# Side-chain changes in a minibinder against a bacterial GrpB family protein

The target was a bacterial GrpB family protein: MRKVEVLPHNPKWREMFEVEATRIADALGSNVCRIHHIGSTAIPGIYAKPIIDLLPEVQELTKVDECSLVMELLGYEGMGEFGIEGRRYFRKLNFEGIRTHHVHIFTVGSKQVQRHLAFRDYMIAHPDEAQRYSDLKRRLAKENPTNIVVGQRNKKG

The starting minibinder was: MDEEDRELIRRLVENPENRERFLAYLRGEEDVDDLVFAASEEFSRELARRLGLPSNLADVFAHMPILEALAEMSDEELRELIEEVAAEE

This is the structural model for those sequences.
């Protein structure tokens, strides 16, 4: 099993987040309270996989389940909880089968929201720790180099 | 490889739910950050309780050692450890 390559921080990742957050807010409607940019692409100055992680906070998870078709029209595959209780997880693939966005949906104020935001905010506030995190991710990528986790996925939008 | 790092991962994979997450990671089905966020949740709560850490610091301090341990293991070493733990059940 091979790991996805990591790239230097790209300021366009924030723009990609903003475009996609608008689309997701449209799809989920009034159930969405806010959408956060999370994960390593949200932390300036570090290496990250070029996959945008978005975290919508919603009022009711069951209403997210009702939006499966709309999310599919945006190119997302619904994964359910996918190992994290209280999550609705979606993955978007481009037409080449490359993952471009991951969406982690949680109820407003859940502990998982707090955990993701705390990690992001800590790394932004502590550049030395962010660099250590970046170095570890680069070691993980170098230890198992590949340009492709993509080659193991069979689902396309 | 640091024996303390190996023991940390061993403790995590003794939990069958975590073991399945590590297997999904090895299959390329789960991202390493998602894996570590899920696997570190109970460890974070223990750190907060035992050391009196604010929960946000406990979350970071639980995440980083697991990531560091994984960075020092090959996929084959991780697979072998998972198989070893499963065989003891």

All structures and outcomes described here were computational predictions, not laboratory measurements.

## 1. E29Y/E41A/H63L

With the starting design as the template, E29Y/E41A/H63L had a negative predicted effect. In a binder loop, position 29 lost its backbone hydrogen bond to target Arg91. On helix 3, Ala41 gave up the glutamate's hydrogen bond to target Gln112 and most of its contact with Arg115. Leu63, on helix 4, still lay against target Phe119. No single change could be blamed.

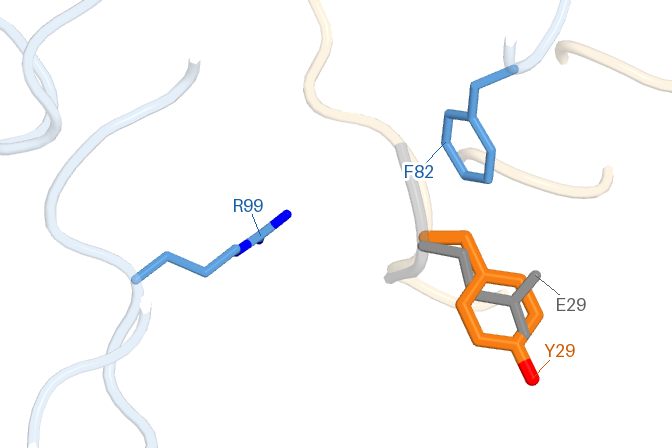
E29Y near target Phe82 and Arg99, with the old side chain in gray, the new one in orange and target residues in blue. Dashes in these pictures mark polar contacts in a single prediction; the description keeps to bonds found in a majority of the models.

## 2. E29D/S40D/E41F

The predicted effect of E29D/S40D/E41F was strongly negative. Binder Ser40 had hydrogen-bonded to target Arg115, whereas Asp40 found no lasting partner despite its complementary charge. Phe41 kept the packing against Arg115, but its ring could not replace the hydrogen bond to target Gln112. The backbone bond from position 29 moved from target Arg91 to Arg99. Losing polar contacts on helix 3 may have contributed.

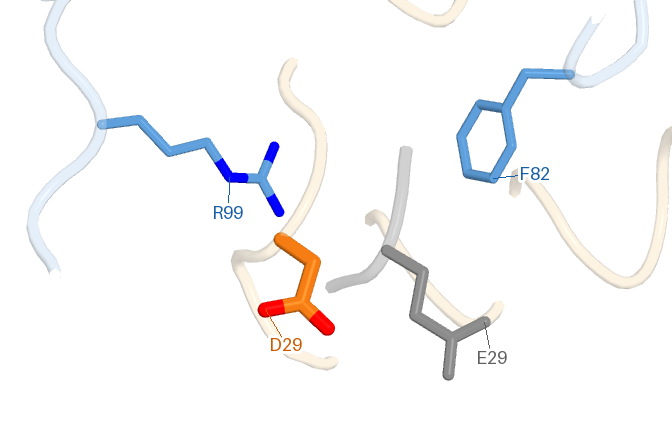
E29D beside target Phe82 and Arg99.

## 3. R27D/H63G/E72K

For R27D/H63G/E72K, the predicted effect was negative. Binder positions 27 and 72 remained peripheral, but Gly63 lacked the ring that had rested on target Phe119, and binder Leu67 and Ala71 lost their packing against target Leu140. Because glycine also tends to destabilize helices, H63G was a plausible cause, though it was not tested alone.

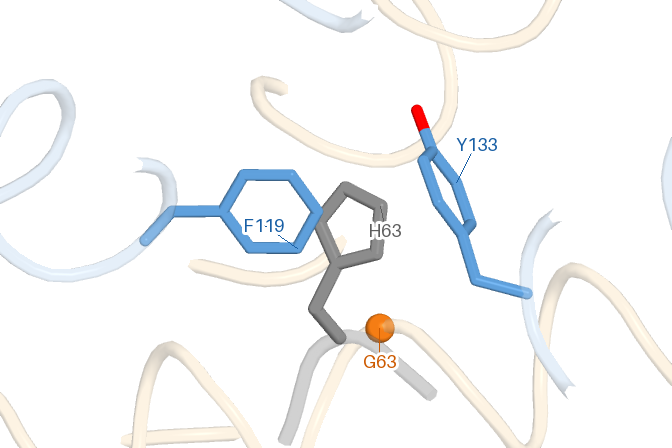
H63G with target Phe119 and Tyr133.

## 4. A71M

A71M alone had a strongly negative predicted effect. On helix 4, the small Ala71 had sat against target Leu140; methionine lay against Leu136 and Arg139 instead. Elsewhere, binder Asn56 met target Ala118, while binder Asp33 lost its packing with target Tyr133. These shifts suggested that the longer side chain disturbed the fit between the helices.

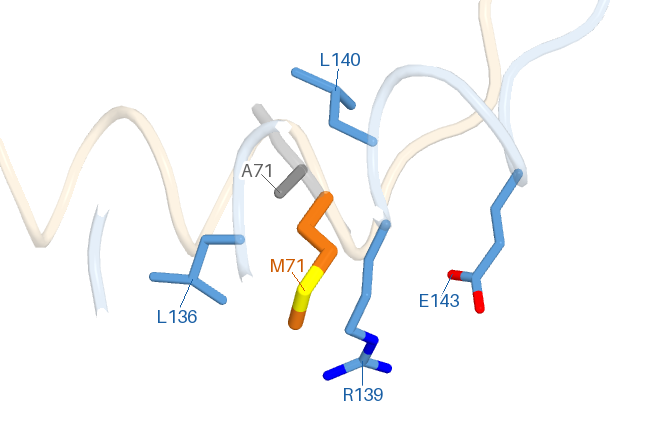
A71M among target Leu136, Arg139, Leu140 and Glu143.

## 5. M64A

M64A gave a large negative predicted effect. Met64 had reached from helix 4 to target Met123, Arg132 and Tyr133, and alanine maintained none of these contacts. Binder Asp33 again lost its packing with Tyr133. The site appeared to need a nonpolar side chain long enough to fill it.

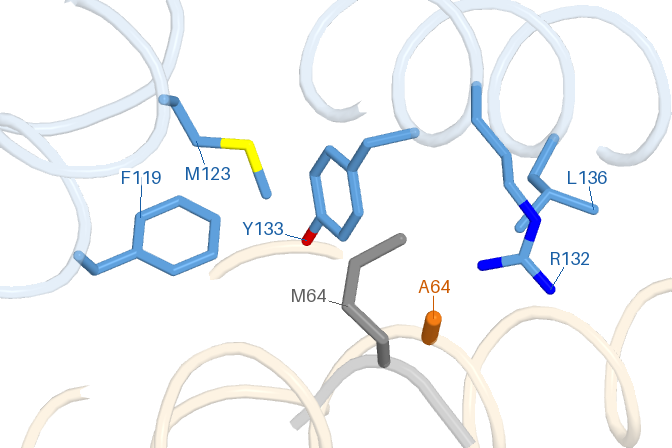
M64A facing target Phe119, Met123, Arg132, Tyr133 and Leu136.

## 6. M64Y

With M64Y, the predicted effect was strongly negative. Tyr64 kept the methionine's partners, added target Leu136 and formed hydrogen bonds with target Glu129, while binder Asp33 stopped packing against target Tyr133. The richer local contacts did not explain the outcome. Possibly the rigid ring fitted less easily than flexible methionine.

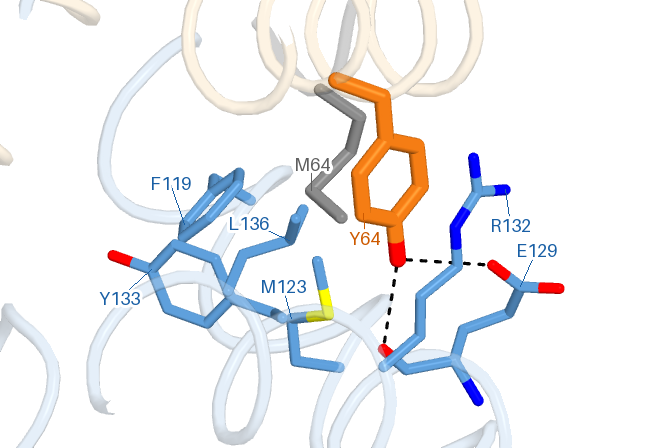
M64Y surrounded by target Phe119, Met123, Glu129, Arg132, Tyr133 and Leu136.

## 7. E68Q

The predicted effect of E68Q was positive, and this mutant became the template. On helix 4, Glu68 had formed a salt bridge with target Arg132 and packed against Leu136. Gln68 preserved the packing and hydrogen-bonded to the arginine instead. A neutral side chain may have been easier to shield from water beside the leucine.

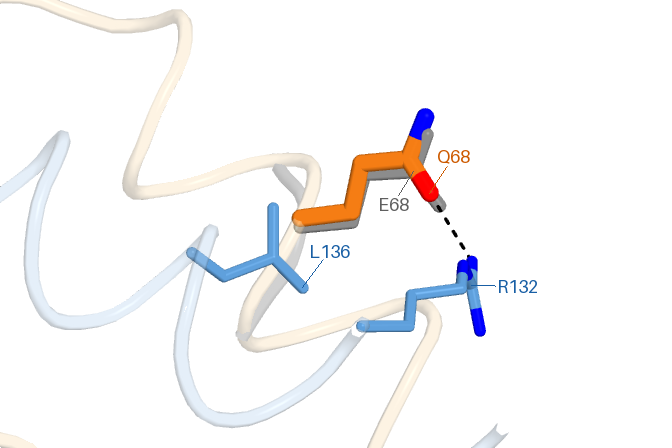
E68Q next to target Arg132 and Leu136.

## 8. F37Y/M64Y/Q68L

F37Y/M64Y/Q68L had a strongly negative predicted effect. In the template, Phe37 on helix 3 lay against target Arg115 and His116, while binder Met64 and Gln68 both met target Arg132. The mutant could not be placed reliably on the target, so its contacts were unknown. M64Y, already unfavorable alone, was a likely contributor.

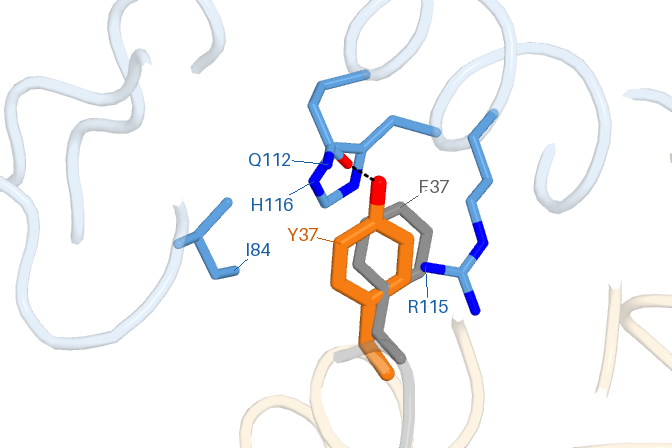
F37Y with target Ile84, Gln112, Arg115 and His116.

## 9. F37H/E41S/S55N

A large negative predicted effect followed F37H/E41S/S55N. His37 retained the phenylalanine's packing, reached target Ile84 and added hydrogen bonds to Gln112, Arg115 and His116. Binder Ser41 lost the bond to Gln112 and only grazed Arg115, and position 55 stayed off the interface. Burying a more polar ring may have cost more than its hydrogen bonds returned, although F37H was not isolated.

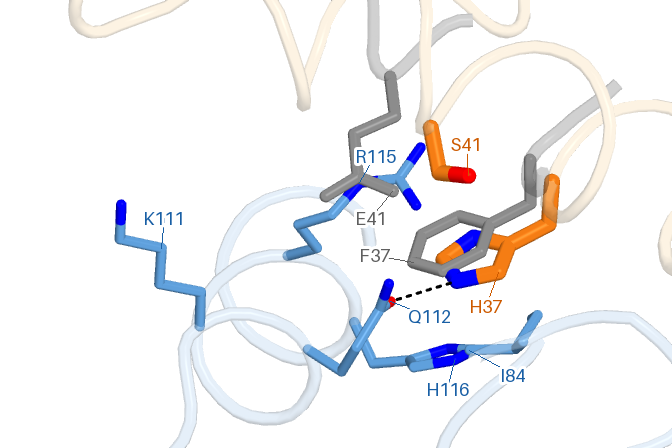
F37H and E41S near target Ile84, Lys111, Gln112, Arg115 and His116.

## 10. E41R/S55P/M64Y

For E41R/S55P/M64Y, the predicted effect was strongly negative. No dependable model of the complex emerged, leaving only inference. Besides repeating M64Y, the mutant put a positive charge where binder Glu41 had touched target Arg115, and introduced a backbone-constraining proline into helix 4.

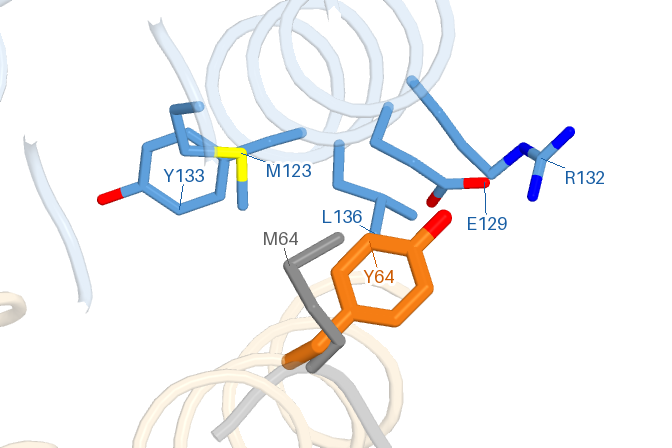
M64Y beside target Met123, Glu129, Arg132, Tyr133 and Leu136.

## 11. D31H

D31H produced a negative predicted effect. The binder's loop residue Asp31 had both packed against target Lys49 and formed a salt bridge with it. Histidine, which is mostly neutral, kept only the packing, so the lost charge pairing was the simplest explanation.

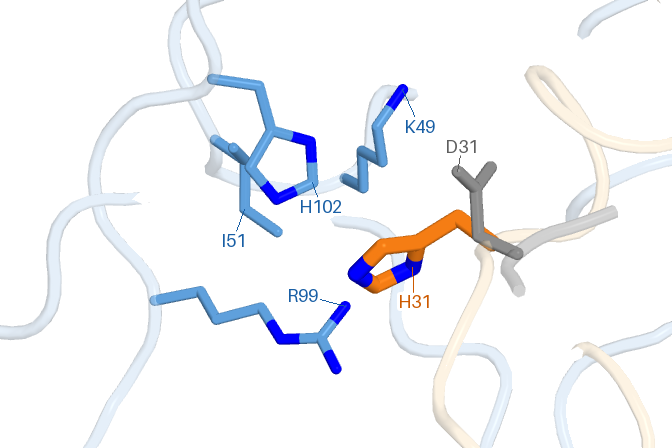
D31H with target Lys49, Ile51, Arg99 and His102.

## 12. E17A/E41G/L51R

E17A/E41G/L51R had a positive predicted effect, and all three changes entered the template. Positions 17 and 51 had no stable target contact before or after, and Gly41 lost the bond to target Gln112 and most contact with Arg115. The gains lay elsewhere on helix 3: Val32 met target Lys137, Asp34 formed a salt bridge with target Arg87, and Phe37 packed against target Phe119. The helix may have settled differently, but the responsible change could not be identified.

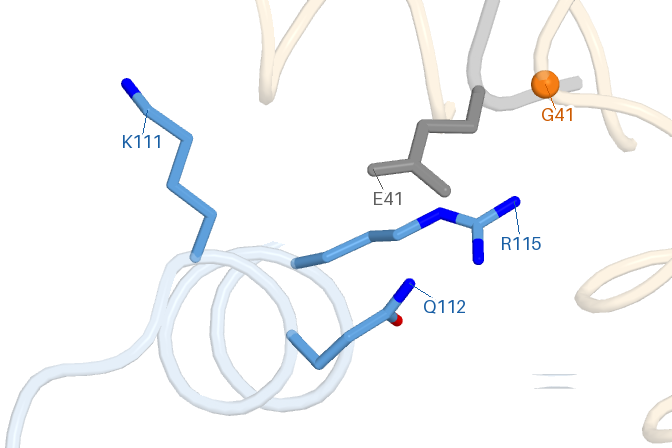
E41G opposite target Lys111, Gln112 and Arg115.

## 13. L70I

The predicted effect of L70I was neutral, and the template kept leucine. Both side chains only brushed target Leu140 from helix 4, so a conservative exchange at this edge presumably had little to alter.

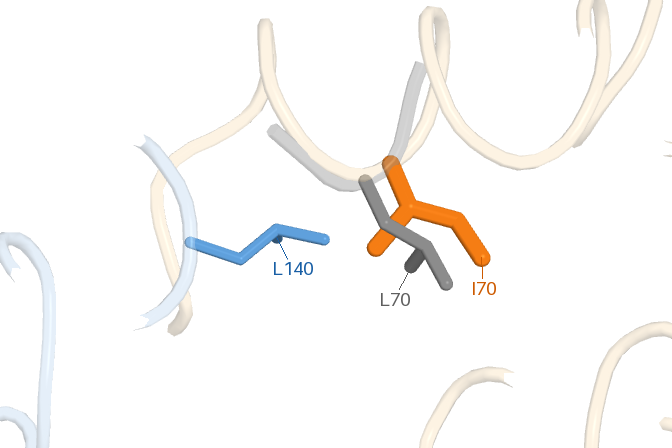
L70I near target Leu140.

## 14. R27D/G41Q/P65Q

With R27D/G41Q/P65Q, the predicted effect was positive, making this mutant the template. Gln41 restored the hydrogen bond to target Gln112 and the packing against Arg115, offering glutamate's reach without its charge. Position 27 remained in marginal contact with target Arg2. Position 65 stayed off the interface, but removing its proline may have steadied helix 4, where Gln68 regained a hydrogen bond to target Arg132. The contributions could not be separated.

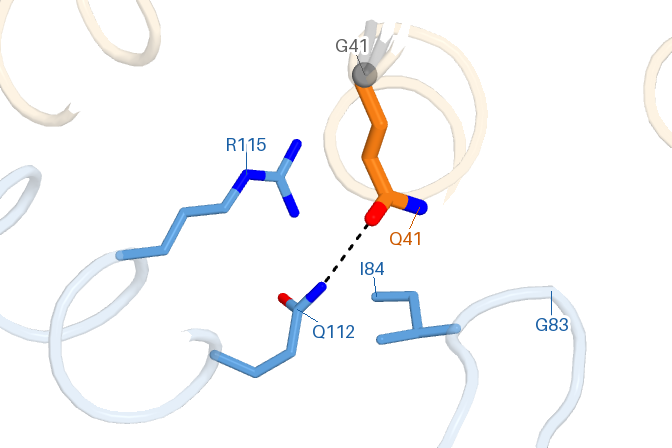
G41Q with target Gly83, Ile84, Gln112 and Arg115.

## 15. Q68I

Q68I had essentially no predicted effect and was not retained. Ile68 lost the hydrogen bond to target Arg132 but still rested against Leu136. Together with E68Q, this suggested that uncharged packing mattered more here than a polar link to the arginine.

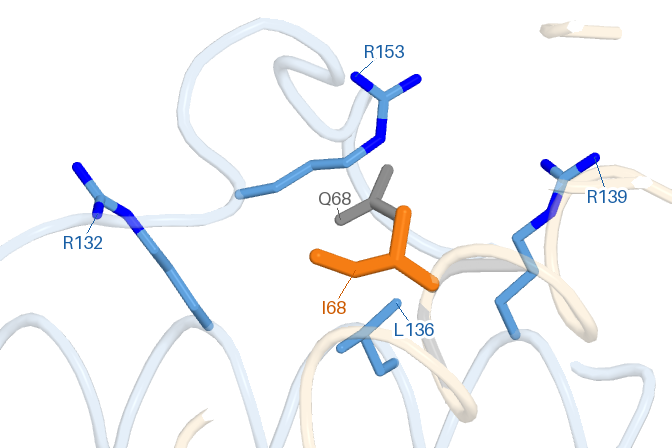
Q68I among target Arg132, Leu136, Arg139 and Arg153.

## 16. V32D/A38N/A71M

The predicted effect of V32D/A38N/A71M was negative. Where Val32 had only skimmed target Lys137, Asp32 formed salt bridges with target Lys49 and Lys137 and packed against Leu140. Asn38 kept the alanine's contact with target Ile84 but not Gly83. Met71 added target Leu136 but lost the backbone hydrogen bond to Arg139. Given its result alone, A71M may have outweighed any benefit from the new charge pairs.

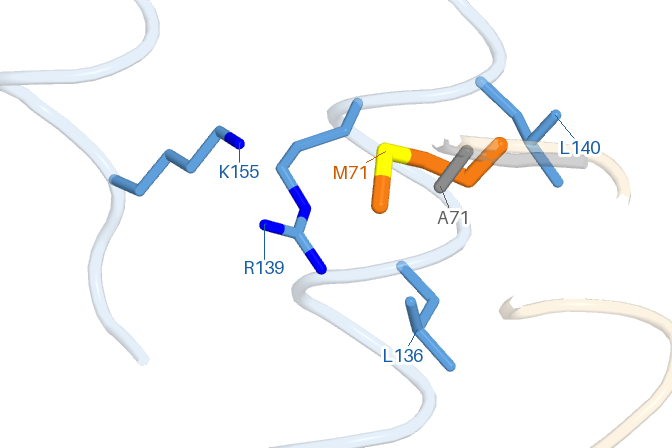
A71M beside target Leu136, Arg139, Leu140 and Lys155.

## 17. R21M/D34H/E77I

R21M/D34H/E77I was neutral in predicted effect, leaving the template unchanged. On helix 2, Met21 still packed against target Phe82, losing a hydrogen bond to its backbone but removing a positive charge near target Arg87. His34 traded the salt bridge with Arg87 for hydrogen bonds to target Asp53 and Tyr89 and packing against Tyr89, His102 and His104. Position 77 remained outside the interface. The gains and losses may have cancelled.

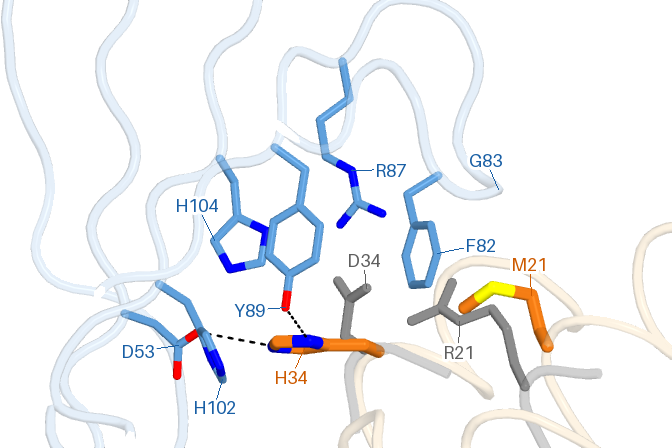
D34H and R21M with target Asp53, Phe82, Arg87, Tyr89, His102 and His104.

## 18. R21Y/D34I/M64Y

R21Y/D34I/M64Y gave a negative predicted effect. Tyr21 kept the contacts with target Phe82 and hydrogen-bonded to Arg87, while Ile34 exchanged its salt bridge for packing against target His102. Tyr64 again bonded to target Glu129 but lacked the methionine's contact with Leu136. Binder Asp33 parted from target Tyr133, and binder Phe37 from target Phe119. The disturbance at Tyr133 resembled that of M64Y alone, making this change a likely contributor.

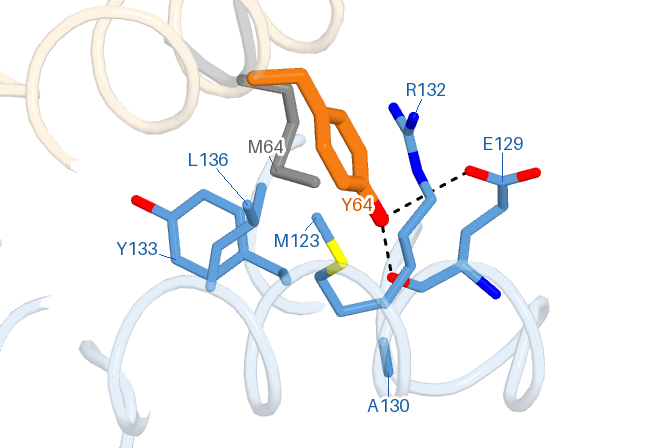
M64Y among target Met123, Glu129, Ala130, Arg132, Tyr133 and Leu136.

## The resulting design and what the predictions favored

The best design was mutant 14, which carried E17A/R27D/E41Q/L51R/P65Q/E68Q relative to the start. The combined predicted effect was strongly positive, and the interface was modelled with confidence.

Its sequence was: MDEEDRELIRRLVENPANRERFLAYLDGEEDVDDLVFAASQEFSRELARRRGLPSNLADVFAHMQILQALAEMSDEELRELIEEVAAEE

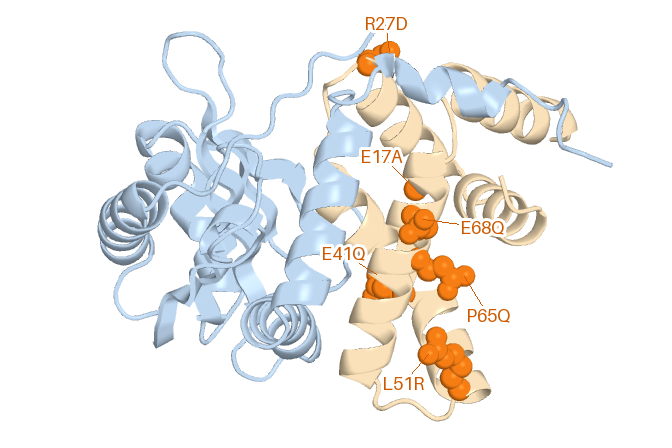
The final complex, with the target in pale blue, the binder in pale orange and side chains that differ from the start as orange spheres.

The predictions favored a binder whose helices 3 and 4 laid well-fitted nonpolar side chains against the target's helices. The clearest preferences were for flexible methionine at position 64, against target Met123, Arg132, Tyr133 and Leu136, and small alanine at 71, against target Arg139 and Leu140. Binder Phe37 and His63, both meeting target Phe119, also seemed worth keeping, although they were varied only alongside other changes. Binder Leu57 and Val60 covered target Tyr122 but were never varied.

Around this core, the preferred design engaged target Arg115 through binder Ser40, Gln41 and Asp59, with Gln41 also reaching target Gln112. Aspartate was favored over histidine at binder position 31, and binder Asp33 and Asp34 paired with target Lys137 and Arg87, respectively. Position 68 did best with an uncharged residue against target Leu136, whether glutamine or isoleucine.

The predictions argued against alanine or tyrosine at 64 and methionine at 71, and less directly against more polar rings at 37 or loss of the ring at 63. Added hydrogen bonds and salt bridges did not rescue mutants carrying such changes, so the modelled interface favored preserving the fit of the core over adding polar contacts.